The starting design is a 115-residue nanobody that sits across several strands and neighbouring loops of its target, large ribosomal subunit protein eL33 from the TACK group of archaea.

Target: MSSVGHVAYVVSYRRGSNSQNERYVLLEIEGVRSDSEAARFVGRKVLWKSPNGKLSVRGVIVRVHGCRGRVVARFRKPLPGQAVGTQVTIL

Starting nanobody: QLQLVESGGGLVQAGGSMRLSCAASRNANIWFYGWHRQAPGKQRELVAKIVDGNTFYADSVKGRFTISRDNTKNTVYLQMNSLKVEDTAVYYCAARRRGSPGEYWGQGTQVTVSS

Co-folded model of the target and the binder:
């Protein structure tokens, strides 16, 4: 039982009309089943660390996506392609 | 709870091919499948994954291994071609369900590549 953070996973990158949308990332929040549960996380900070620990990127959850526990986060930098499927900490 | 059962492992000569299967016990809104392997004395490593239908591979297996999924059978496969002795490991299937905490893991299947 961690006293800090909640776990999410990178699902995909949000493609938009320009390259700046690559900072927007779809996350699956572990254990969250509804948009009302997911809404509690909007505004929370997030941290992605590379598997080897050498790279860290921070971001913030900006909105709910869909009705089943996904959110969109905006990161300060684009995540590398290998980030898909890896863990994100919700602070 | 969701159970994962791997099959298809065994002994194969270098240069050969083998297909692993991972059957899920039910349709469970699985959005992530991963194949991992652990050689003796080494850490478990991811070799291939499917995330919402998109496939990704470790550099060590690109071009030789193919992950695929059959939703009608609740099964994910790992086709392994051009096998090398260094591919010898126990191979594990992992899955993540929407709305459930944690990952689900199979018991593993041994792959032994002989020269």

Numbering is sequential along each chain. CDR1 and CDR2 cover a patch around target Y9, V11, V84 and G85, while CDR3 reaches a charged area around target E28, E30, R33, R68 and R70. All structures and binding changes here are computed predictions, with no measurement behind them. Each candidate is compared with the reference, meaning the best design so far.

## Candidate 1: W31→F

In CDR1, W31 rests against target Y9, V11 and E28. With phenylalanine there, the modelled interaction gets much weaker. No reliable pose emerges, but the smaller ring probably cannot span the same surface.

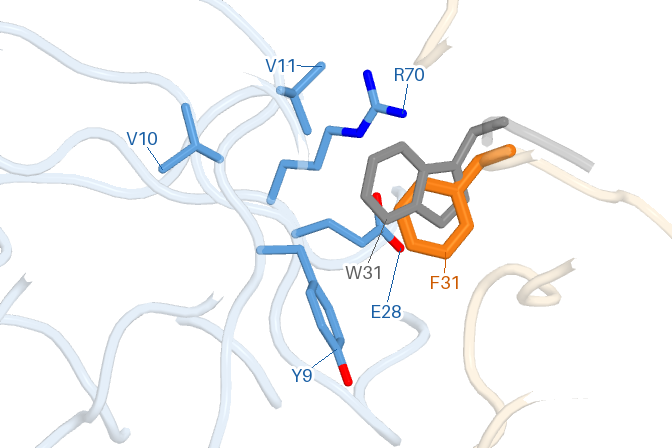
W31→F, with the old side chain in gray, the new one in orange, and target Y9, V10, V11, E28 and R70 in blue. These views use one predicted model apiece and draw its polar contacts as dashes; the description keeps to bonds found in a majority of the models.

## Candidate 2: G102→H

The backbone of CDR3's G102 hydrogen-bonds to target E30. Histidine weakens the modelled interaction sharply and leaves the nanobody's placement uncertain. The loop may need glycine's small size or backbone freedom.

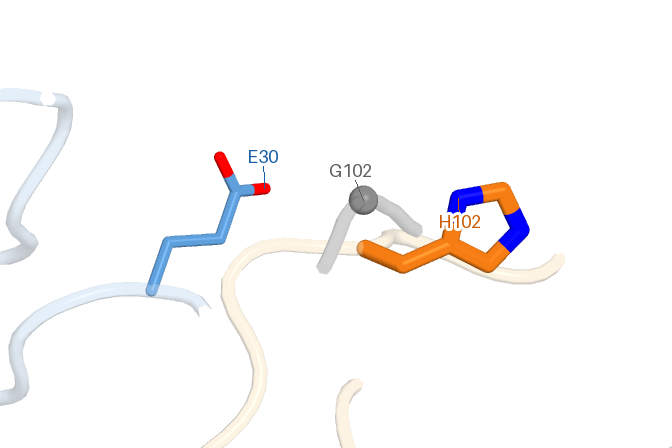
G102→H laid onto the reference pose, beside target E30.

## Candidate 3: N29→D

N29 in CDR1 only grazes target R68. Changing it to aspartate makes the modelled interaction stronger. D29 forms a salt bridge with R68, which likely outweighs binder R98 losing its packing against that residue. This candidate becomes the reference.

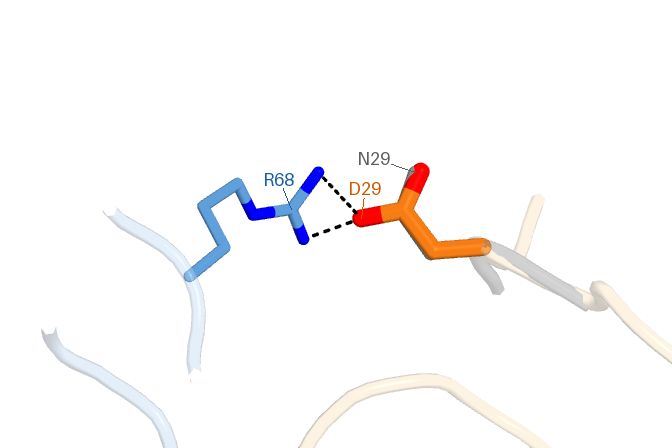
N29→D beside target R68.

## Candidate 4: P101→A

P101 in CDR3 lies against target E30. The modelled interaction gets stronger with alanine. A101 touches the same residue, so the contacts don't explain the gain, though removing proline's constraint might let the loop settle better. The reference now carries N29→D/P101→A.

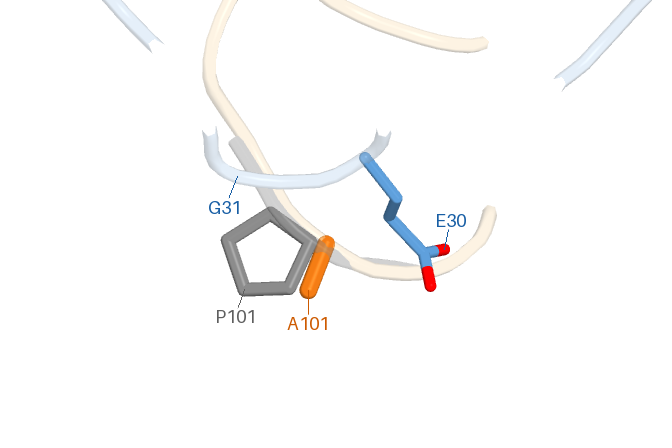
P101→A with target E30 and G31.

## Candidate 5: R96→Q

CDR3's R96 leans on target Y9 and hydrogen-bonds to the backbone of target G85. Glutamine gives a far weaker modelled interaction. Its contacts can't be assigned, but a shorter, neutral side chain may fail to reach both partners.

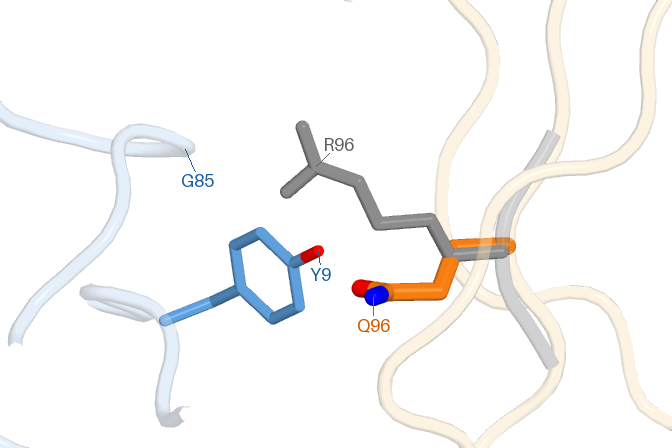
R96→Q superimposed on the reference pose, with target Y9 and G85.

## Candidate 6: G99→W

In the current reference, G99 of CDR3 makes a backbone hydrogen bond to target E28. When tryptophan replaces it, the modelled interaction weakens greatly. There is no dependable pose, perhaps because a large ring cannot fit where the backbone runs so close to the target.

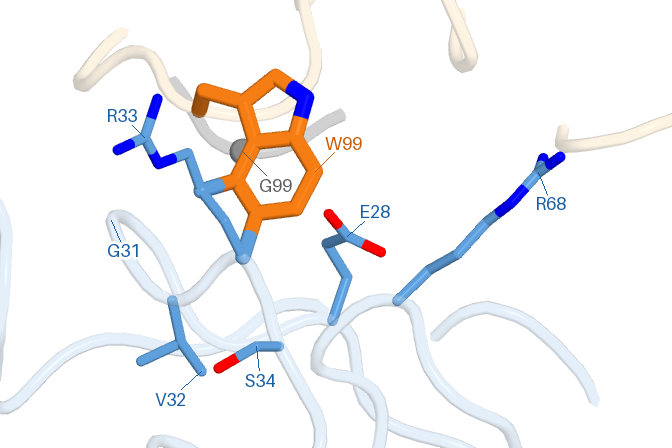
G99→W among target residues including E28, R33 and R68.

## Candidate 7: R96→T

This mutation puts threonine in place of the arginine that touches target Y9 and G85. The modelled interaction is again much weaker, with no clear binding geometry. Threonine and glutamine can both hydrogen-bond, which suggests that arginine's length or charge is what matters.

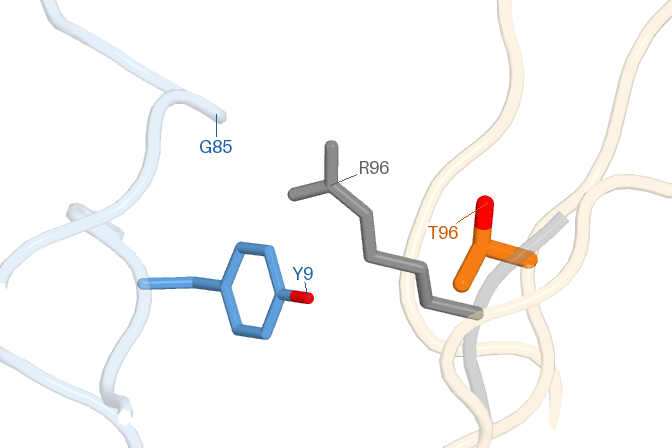
R96→T near target Y9 and G85.

## Candidate 8: R98→D

R98 in CDR3 forms a salt bridge with target E28. In this reference it also lies against target R68 and R70, despite their like charge, and hydrogen-bonds to the R68 backbone. Aspartate leaves the modelled interaction far weaker and the pose unresolved. Any attraction to the two arginines apparently cannot make up for losing the long side chain and its pairing with E28.

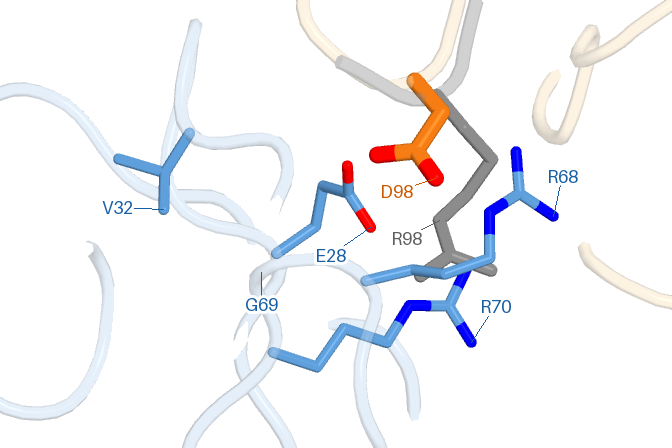
R98→D placed on the reference pose, with target E28, R68 and R70.

## Candidate 9: W31→M

Methionine replaces the tryptophan covering target Y9, V11 and E28. A large weakening of the modelled interaction follows, with no trustworthy pose. A flexible hydrophobic chain seems a poor substitute for a broad, rigid ring.

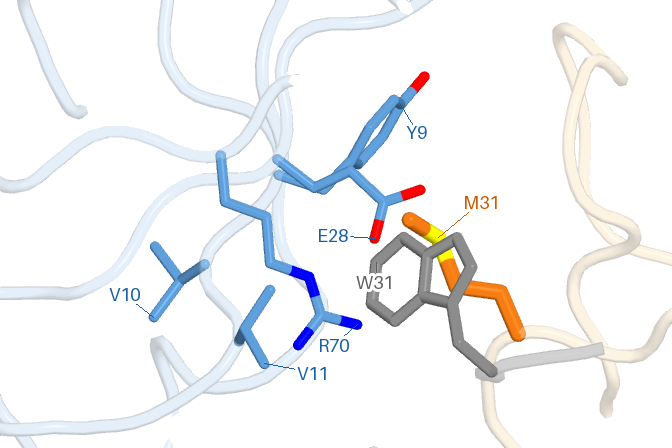
W31→M with target residues including Y9, V11 and E28.

## Candidate 10: W31→H

Histidine keeps a ring and an NH group where W31 meets target Y9, V11 and E28. Here too, the modelled interaction gets much weaker. The new contacts are uncertain, but all three replacements point to a need for tryptophan's large flat surface.

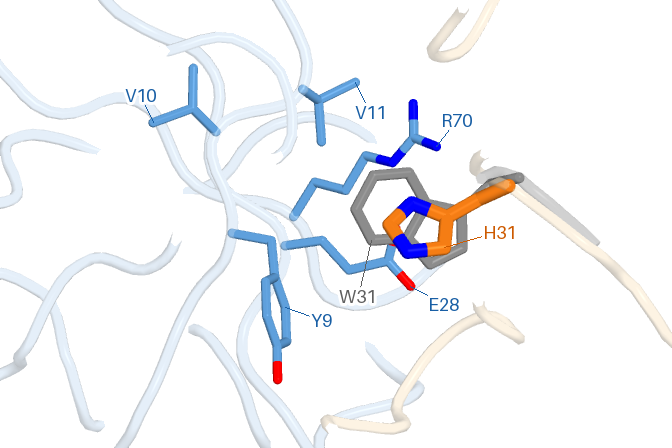
W31→H alongside target Y9, V11 and E28.

## Candidate 11: D52→K

In CDR2, D52 touches target V11 and forms a salt bridge with target R70. Reversing its charge makes the modelled interaction far weaker. No convincing pose is found, plausibly because lysine turns attraction to R70 into repulsion.

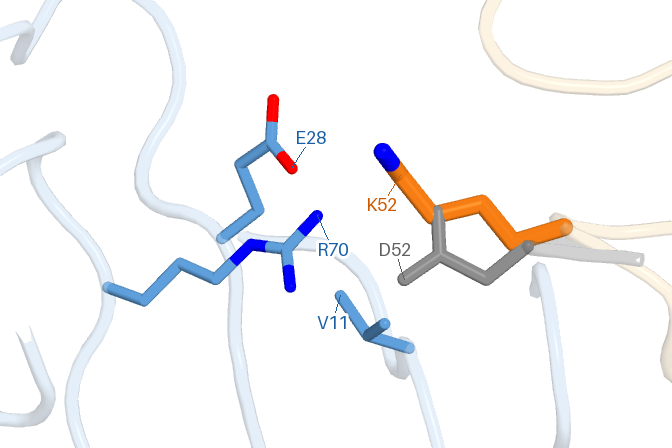
D52→K with target V11, E28 and R70.

## Candidate 12: R98→F

Phenylalanine puts an uncharged ring where R98 contacts target E28, R68 and R70. The modelled interaction weakens severely, and the nanobody cannot be placed with confidence. Relief from the neighbouring positive charges is probably worth less than the E28 salt bridge.

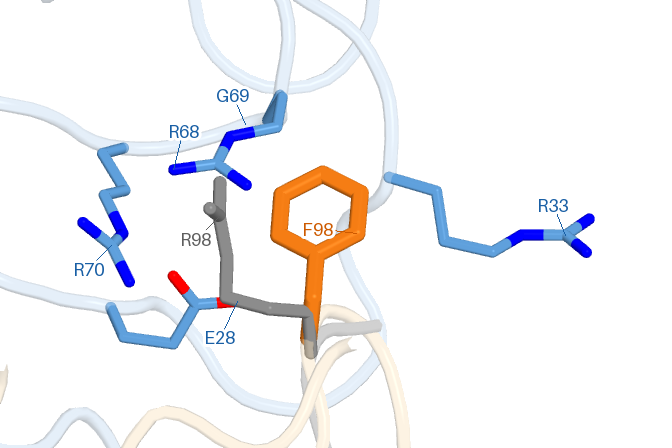
R98→F near target E28, R68 and R70.

## Candidate 13: V51→Y

CDR2's V51 nestles against target V11 and V84. With tyrosine, the modelled interaction becomes much weaker. Its position is undetermined, but the bulky ring likely crowds a close fit among small hydrophobic side chains.

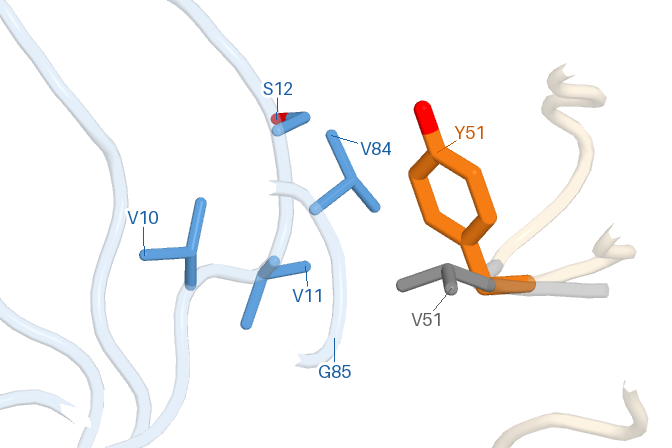
V51→Y with target residues including V11, V84 and G85.

## Candidate 14: R98→W

Tryptophan brings a large surface and a hydrogen-bond donor to R98's place beside target E28, R68 and R70. The result is a far weaker modelled interaction, without a credible pose. Like aspartate and phenylalanine, it cannot form a salt bridge with E28, which may be their shared problem.

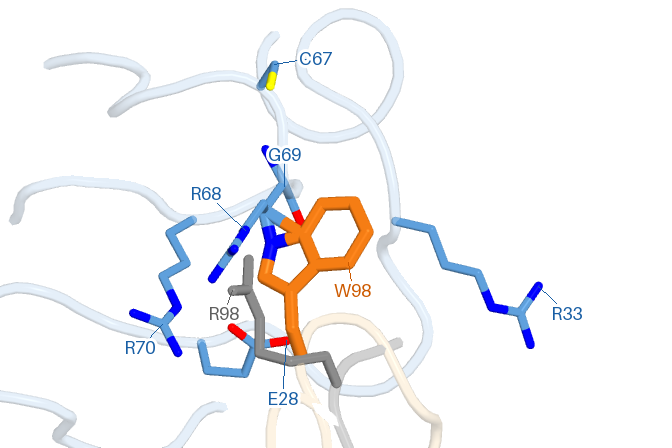
R98→W amid target E28, R33, R68 and R70.

## Candidate 15: S100→Y

S100 in CDR3 makes only glancing contact with target E30 and G31. Tyrosine strengthens the modelled interaction. Y100 lies against target R33, while binder R98 loses its hydrogen bond to the target R68 backbone. Aromatic rings pair well with arginine, so the new contact probably more than covers that loss. The mutation joins the reference.

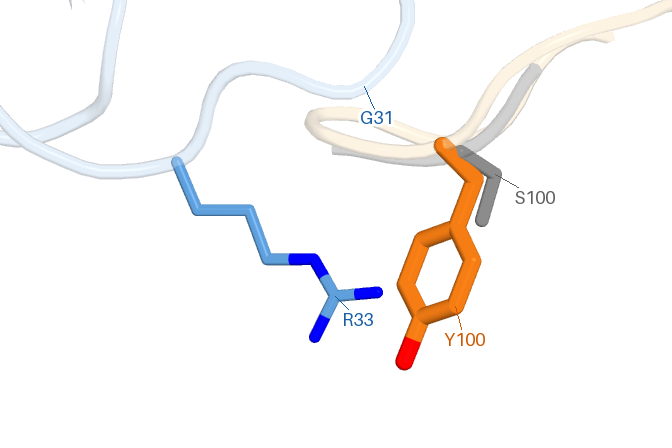
S100→Y with target G31 and R33.

## Candidate 16: F32→Q

F32 in CDR1 sits over target G85. Swapping in glutamine makes the modelled interaction much weaker and leaves the pose in doubt. Glycine exposes the target's backbone, which likely suits a flat ring better than a flexible polar chain.

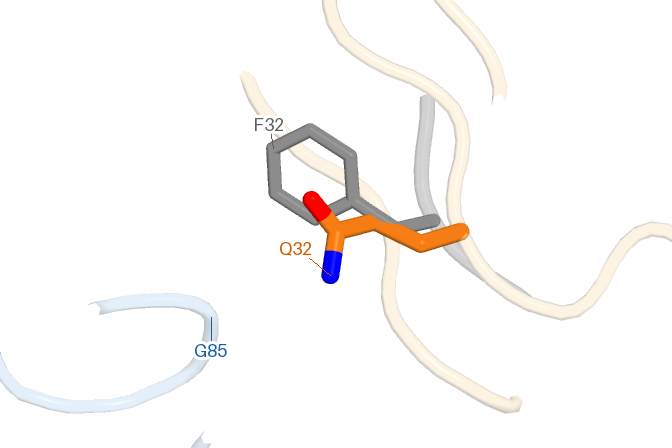
F32→Q beside target G85.

## The best design and what the target favors

The best design overall is candidate 15, carrying N29→D/S100→Y/P101→A. Its modelled interaction is much stronger than the starting design's, and its interface is predicted with moderate confidence.

Final nanobody: QLQLVESGGGLVQAGGSMRLSCAASRNADIWFYGWHRQAPGKQRELVAKIVDGNTFYADSVKGRFTISRDNTKNTVYLQMNSLKVEDTAVYYCAARRRGYAGEYWGQGTQVTVSS

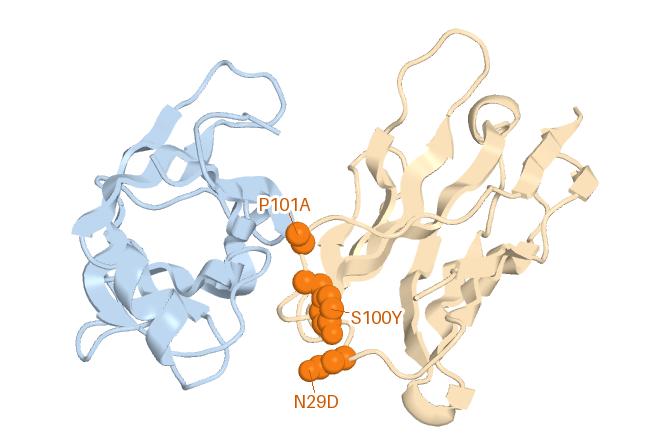
The whole final complex, with the target in pale blue, the nanobody in pale orange, and N29→D/S100→Y/P101→A as orange spheres.

Over the target's Y9, V11, V84 and G85 patch, the predictions favor closely fitted shapes: tryptophan at binder position 31, phenylalanine at 32, a compact valine at 51 and a long arginine at 96. Binder K49 hydrogen-bonds to the target backbone at Q82 and V84, and binder F56 rests on V84, but neither is varied here.

In the charged area, they favor specific pairs: binder D29 with target R68, binder D52 with target R70, and binder R98 with target E28. The rest of the CDR3 contact does best with tyrosine at 100 against target R33, alanine rather than proline at 101, and glycines at 99 and 102 making backbone hydrogen bonds.

The predictions argue against shrinking binder W31, making F32 polar, shortening R96, adding bulk at 51, 99 or 102, and breaking the salt bridges at 52 or 98. They favor keeping those residues and giving lightly engaged positions, such as 29 and 100, side chains that complement a nearby target arginine.